We start with a 63-residue helical minibinder, set against adenine phosphoribosyltransferase from Thermoanaerobacter pseudethanolicus.

Here is the target: MTLEEIKMMIREIPDFPKKGIKFKDITPVLKDAKAFNYSIEMLAKALEGRKFDLIAAPEARGFLFGAPLAYRLGVGFVPVRKPGKLPAETLSYEYELEYGTDSLEIHKDAVLEGQRVVIVDDLLATGGTIYASAKLVESLGGIVDSIIFLTELTFLDGRKKLDGYDIISLIKF

And here is the starting design: PSVLDIAKELFDDDILDGFFVFYKQAKKQAGKEEALKAFKKFFSMFADDEDLAEEFFEYKENQ

This is the structural model for those sequences.
Amino acid sequence: MTLEEIKMMIREIPDFPKKGIKFKDITPVLKDAKAFNYSIEMLAKALEGRKFDLIAAPEARGFLFGAPLAYRLGVGFVPVRKPGKLPAETLSYEYELEYGTDSLEIHKDAVLEGQRVVIVDDLLATGGTIYASAKLVESLGGIVDSIIFLTELTFLDGRKKLDGYDIISLIKF
Amino acid sequence: PSVLDIAKELFDDDILDGFFVFYKQAKKQAGKEEALKAFKKFFSMFADDEDLAEEFFEYKENQ
Repeated sequence: MTLEEIKMMIREIPDFPKKGIKFKDITPVLKDAKAFNYSIEMLAKALEGRKFDLIAAPEARGFLFGAPLAYRLGVGFVPVRKPGKLPAETLSYEYELEYGTDSLEIHKDAVLEGQRVVIVDDLLATGGTIYASAKLVESLGGIVDSIIFLTELTFLDGRKKLDGYDIISLIKF
Repeated sequence: PSVLDIAKELFDDDILDGFFVFYKQAKKQAGKEEALKAFKKFFSMFADDEDLAEEFFEYKENQ
């Protein structure tokens, strides 16, 4: 299995126009056990040689890769969620979008001072949620070691919003 | 519910933000008809719904 095969699964579109399926997402990759396993192994390989304590990921699709990756690497997993979703005391970070603002939250005890964190998501688009996630980690005294994505939409230039961080993407569109 | 409220339920923030970024880029380079055509093509990467794409485009035109 190759990253090009994973790329083709993500870009595969049902016959258009069709009733029913309206969204393209990572679901075909998740459902295919070989593709899903390979995706996690390649993310782990891209982080080989790095030393870090935690993986953080934003909801909901970031969890689908971040939690398995944390398990695979033997590190802890930290969720970043929309307001009101986490059950304990949180920090919040508000970020701007073309259509308004939104915010993300992290538990106040998620990251200890000086811990190194890798942030994981399925797709880099404009980068706002990942920027917010990085700021939350840093607000807790954590160090963002790197930010890793399965896929990237390069023409949206989300890397510019994430300038100053070490960005890794496996599949570029 | 507004087109934006519907879109927020369907798309992650960064994807939805990306639709607005793409709209702005397309409008810089082309008139409305060509920008809408390009936007529909980009939107189709994420969802099979030309009517929603048009509604979203018109929503942005009216801001």

The binder's second helix lay along two target loops, with D14 reaching into the one around G127 and with D17 and F20 meeting the one around E98. Its third helix rested on target L153, F155 and L156, while binder F46 and D48 paired backbone to backbone with target K24 and K22. All structures and binding changes here were computed, and nothing was measured in the lab. Each variant was made from the best design so far, which I'll call the baseline.

The first variant, M45->L with D48->E, was predicted to leave binding about the same. Leucine grazed target K24 and L153 as methionine had, and glutamate added a contact with target I13 while keeping the backbone bond to target K22, which needs no particular side chain. Neither was kept.

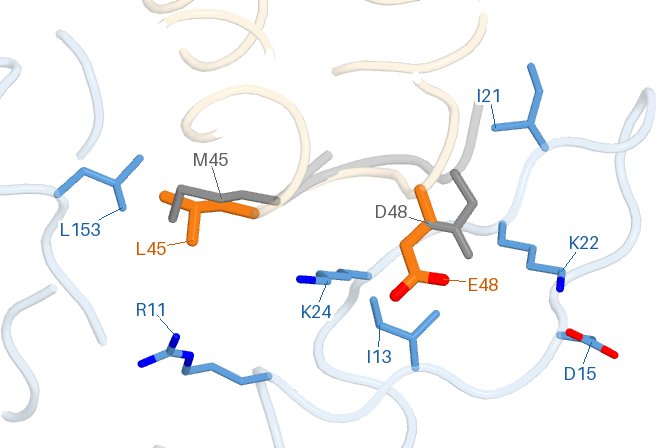
D48->E and M45->L with target I13, K22, K24 and L153, showing old side chains in gray, new ones in orange and target residues in blue. Only one of the repeated predictions is pictured each time, with dashes for its possible hydrogen bonds; a bond that most other predictions lack is treated as absent in the text.

Together, D13->L, L16->R, F20->R and F46->Y were expected to reduce affinity. The original residues had supplied a salt bridge to target K82 and packing against target Y99 and L153. The variant could not be placed reliably, so I can't single out a cause.

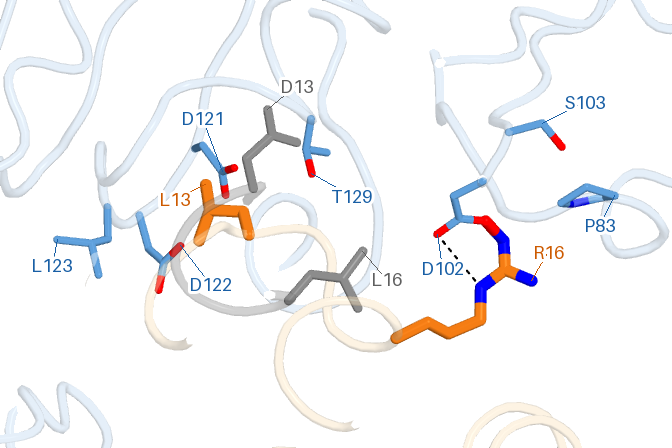
D13->L and L16->R with target D102, D121, D122 and L123, the old binder overlaid on the new pose.

Pairing D12->E with D13->L was predicted to impair binding. The aspartates had formed salt bridges with target R61 and K82, respectively, and the new pose was uncertain. Glutamate keeps its charge whereas leucine puts a greasy group in a polar spot, making leucine the likelier culprit.

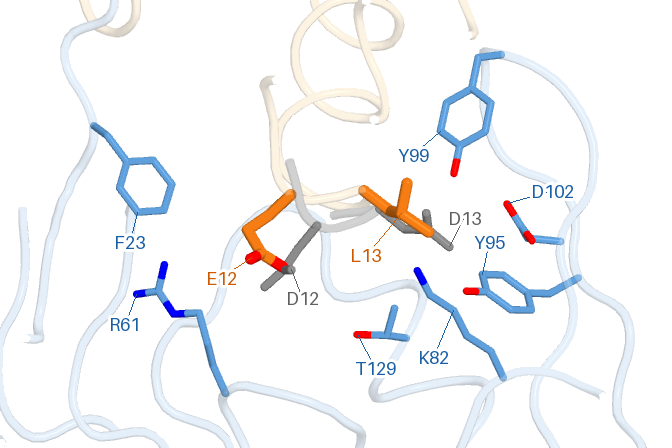
D12->E and D13->L with target R61, K82, Y95 and D102.

Next came D14->E and Q25->K, which were expected to enhance affinity. Aspartate had hydrogen-bonded to the target backbone at G127, G128 and T129, and the longer glutamate did so at A125, T126 and G127. Such a run of backbone amides suits a carboxylate. Where glutamine had only brushed target F155, lysine lay against F155 and L156 and formed a salt bridge with D157. This became the baseline.

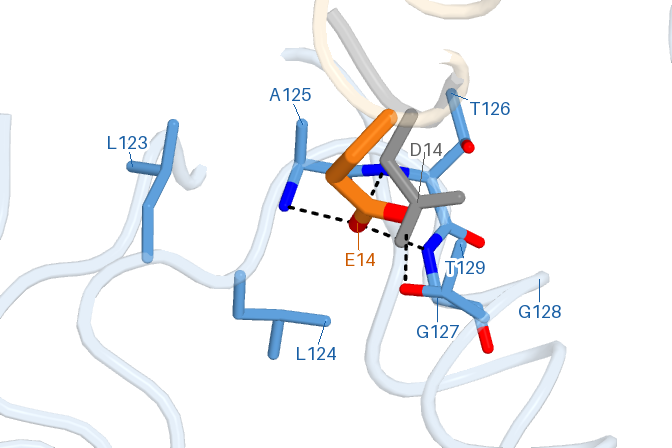
D14->E with the target loop from L123 to T129.

Combining P1->R with the reversal E14->D made little difference to predicted binding. Position 1 had no lasting target contact, and aspartate gave up the bonds to target A125 through G127 but held T129. That hints that K25 mattered more in the previous gain, though no variant isolated it. The baseline kept P1 and E14.

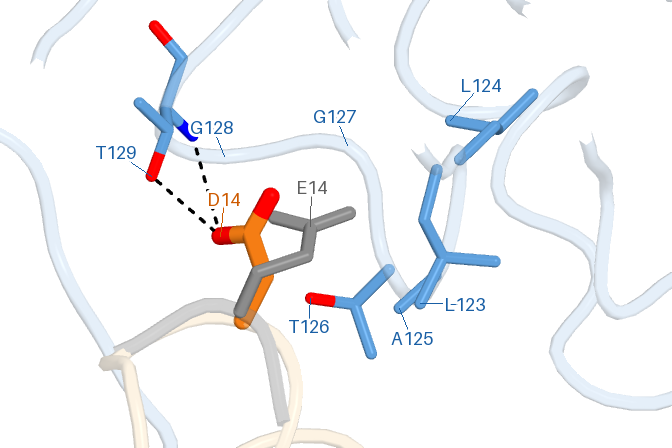
E14->D with target A125, T126, G127 and T129.

D13->R with S44->Q was predicted to impair binding. Arginine made a salt bridge with target D102, but placed a positive charge beside target K82, the aspartate's former partner. Position 44 lost its backbone hydrogen bond to target K24, and binder L10 and F11 came away from target F23. Any of these could have contributed.

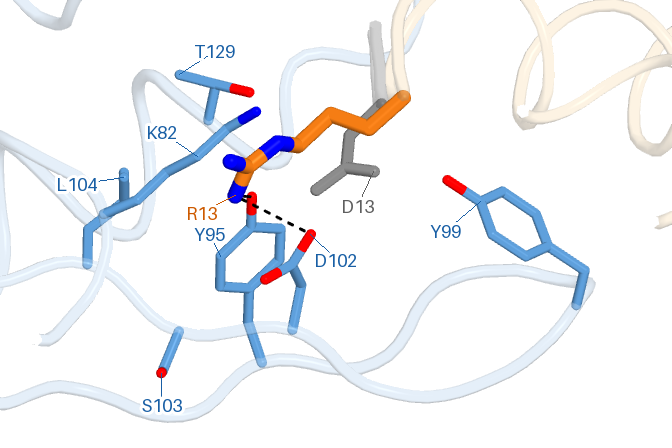
D13->R with target K82, Y95, Y99 and D102.

The mutations F11->W and D17->F were expected to reduce affinity sharply. F11 had rested on target F23, while D17 had hydrogen-bonded to target T126 and the backbone of E98, linking the two loops. No dependable pose emerged, but a phenylalanine side chain cannot make those bonds, which may explain part of the loss.

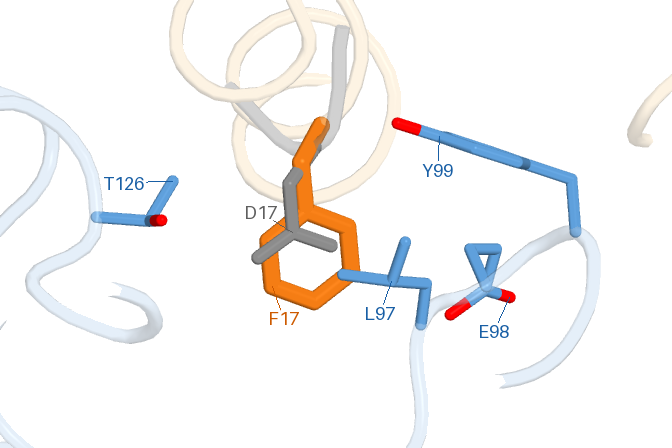
D17->F with target L97, E98, Y99 and T126.

For G18->V with S44->Y, the prediction was severely impaired binding. G18 had sat just within reach of target T126 and L156, and S44 had bonded to target K24. Added bulk may have crowded the interface, although the pose was too uncertain to show it.

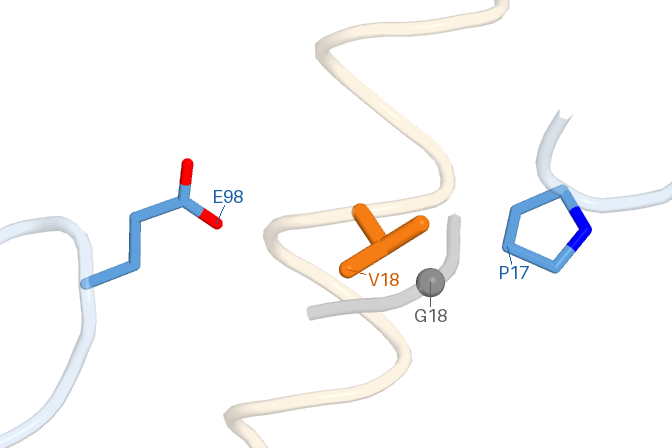
G18->V with target P17 and E98, the old binder overlaid on the new pose.

D13->S and D49->N left expected affinity essentially unchanged. Serine exchanged the salt bridge to target K82 and the bonds to Y95 and Y99 for a hydrogen bond to target D102. Relief from having two acids side by side may have balanced those losses. Asparagine sat more loosely on target I21, and the baseline stayed put.

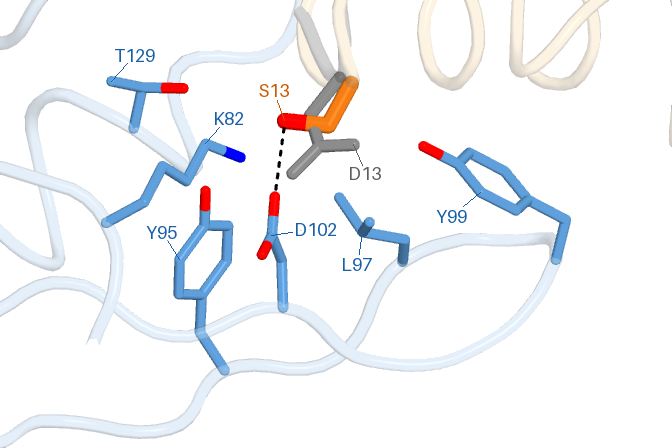
D13->S with target K82, Y95, Y99 and D102.

A variant carrying E14->V, V21->W, S44->E and M45->Q was predicted to impair binding greatly. Valine cannot reproduce the bonds from E14 to the target loop, and tryptophan needs much more room between target E98, T126 and L156. Both are plausible causes, but with four mutations and no trustworthy pose they remain guesses.

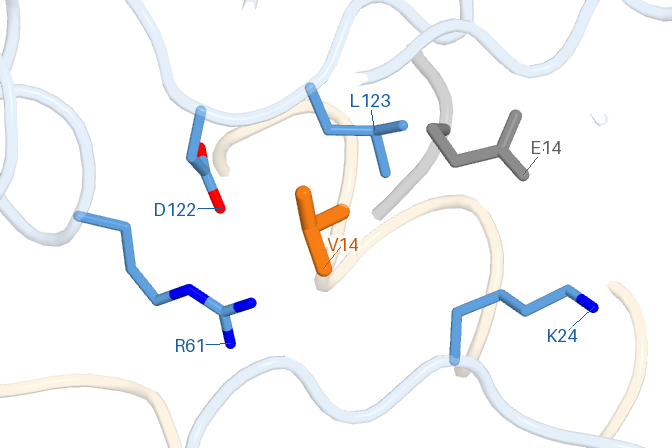
E14->V with target K24, R61, D122 and L123, the old binder overlaid on the new pose.

Then P1->R and D13->S appeared together, and were expected to enhance affinity slightly. Serine again replaced the repulsion from target D102 with a hydrogen bond, this time adding a backbone bond to target Y99. Arginine found no stable partner. Each mutation had been in a neutral variant earlier, so I wouldn't credit either alone, but both entered the baseline.

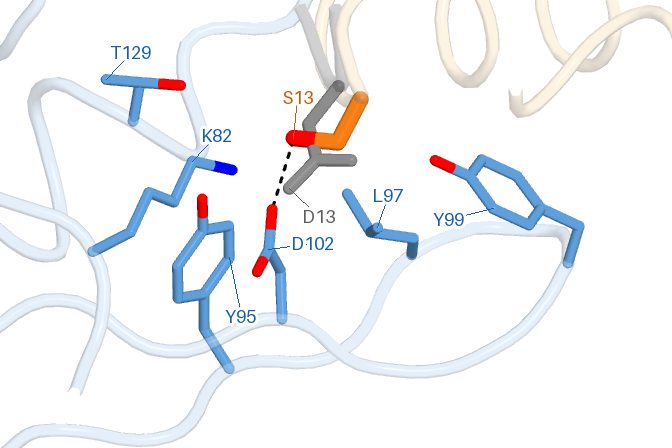
D13->S with target K82, L97, Y99 and D102.

The set S2->N, L16->V, A30->G and D49->N was predicted to improve binding. Positions 2 and 30 made no persistent target contact, while 16 stayed on target Y99 and 49 on target I21. Binder E14 gained some packing against target T126, but the contacts don't really explain the result. All four were carried forward.

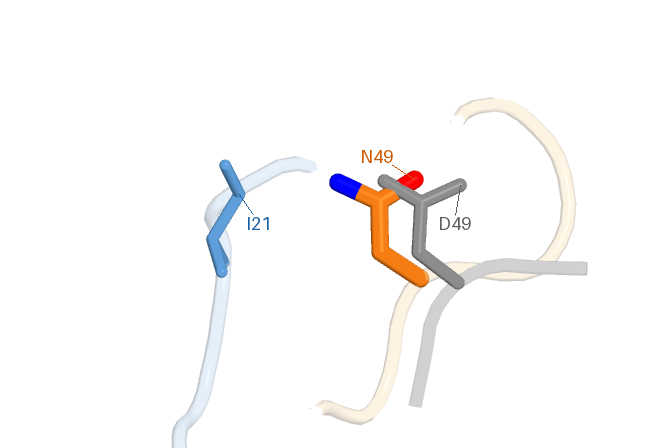
D49->N with target I21.

With V21->N and M45->Q, expected affinity fell steeply. Valine had nestled against target E98, T126 and L156, and methionine against target L153 and F173. The new arrangement was unclear, but polar amides are probably poor substitutes on these largely hydrophobic surfaces.

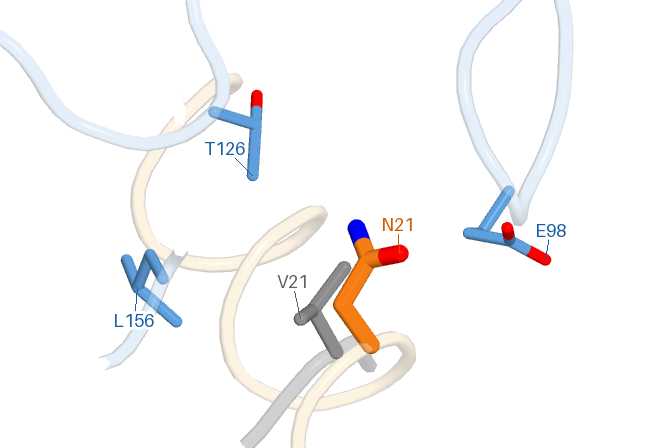
V21->N with target E98, T126 and L156.

F20->H plus V21->Y was predicted to impair binding. Histidine preserved the contacts with target E98 and Y99. Tyrosine stayed on target L156 and hydrogen-bonded to D157, but left E98 and T126. Binder L10 and F11 also lost target F23, suggesting that the binder had shifted, perhaps to accommodate the larger ring at 21.

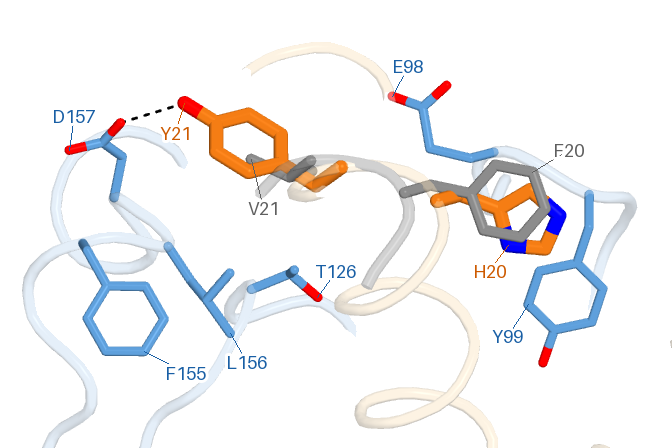
F20->H and V21->Y with target E98, Y99, T126, L156 and D157.

Predicted binding held steady under S13->P, K27->R, F56->M and K60->I. Proline lacked serine's hydrogen bond to target D102 but kept the packing there and the backbone bond to target Y99, so compactness may matter more than the hydroxyl. The other three positions did not engage the target, and none of the four mutations was retained.

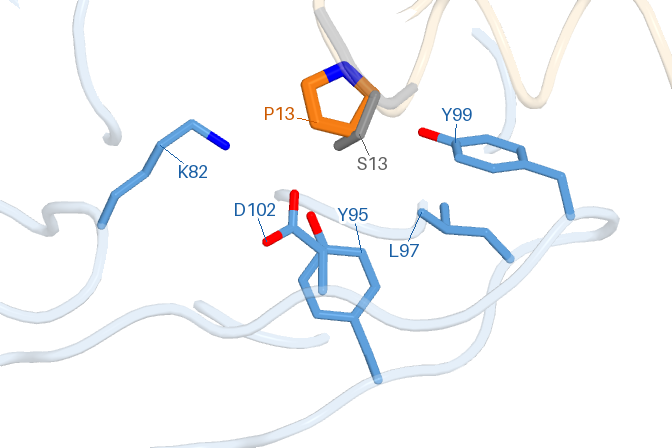
S13->P with target K82, Y95, Y99 and D102.

The pair S13->F and D17->L was expected to reduce affinity substantially. It removed the side chains that had hydrogen-bonded to target D102, E98 and T126. Although no pose was convincing, the result agrees with earlier variants that put large hydrophobic groups at either position.

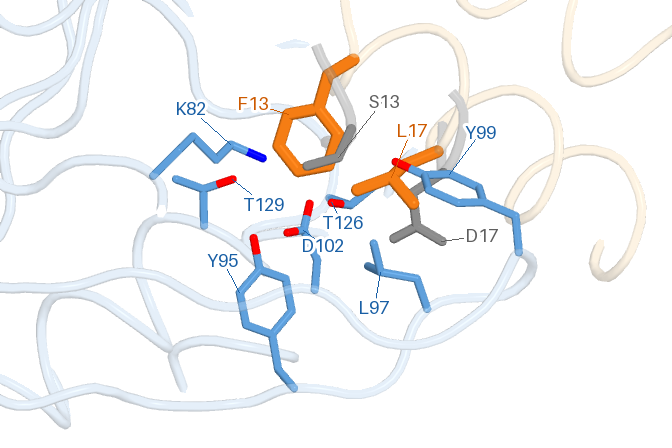
S13->F and D17->L with target K82, L97, Y99, D102 and T126.

L10->F, V16->W, G18->Q and F46->Q were together predicted to impair binding badly. The first three enlarged residues facing target F23, Y99 and T126, and the fourth took an aromatic ring off target L153. Crowding and lost packing are both possible, but there was no reliable structure to tell them apart.

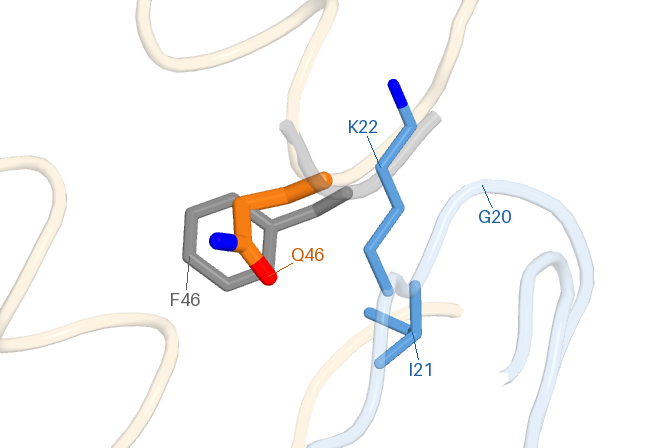
F46->Q with target G20, I21 and K22, the old binder overlaid on the new pose.

So the best design overall carried P1->R, S2->N, D13->S, D14->E, L16->V, Q25->K, A30->G and D49->N. It was predicted to bind far better than the start, with moderate confidence in its modelled interface.

Here is its sequence: RNVLDIAKELFDSEIVDGFFVFYKKAKKQGGKEEALKAFKKFFSMFADNEDLAEEFFEYKENQ

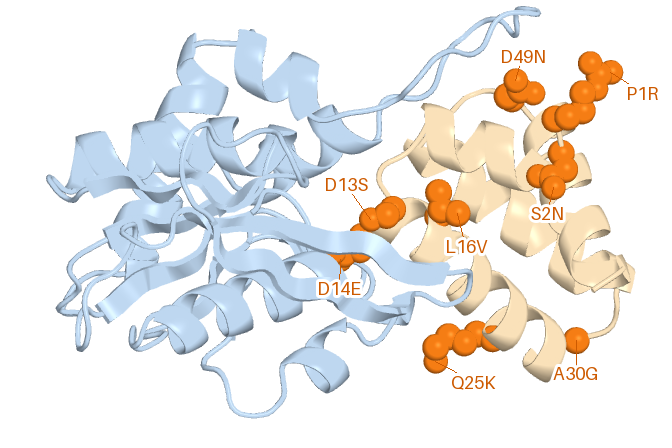
The final complex, with the target in pale blue, the binder in pale orange and side chains that differ from the start as orange spheres.

What, then, does this target want? The predictions favored a second helix with an acid at 14, glutamate or aspartate, for the target loop from A125 to T129, and an aspartate at 17 linking target T126 to the E98 backbone. They favored a compact residue such as serine at 13, a small hydrophobic one such as valine at 21, and a lysine at 25 reaching target D157. Around that core, binder L10 and F11 covered target F23, V16 and F20 met target Y99, and F42, M45 and F46 lay around target L153. Binder D12 and K24 paired with target R61 and E98, and backbone bonds held target K22 and K24.

The predictions disfavored variants with bulk at 13, 18 or 21, hydrophobic replacements for the acids at 14 and 17, or polar amides at 21, 45 and 46. Since every variant combined mutations, take these as patterns across the predictions, with each single position's share still an inference.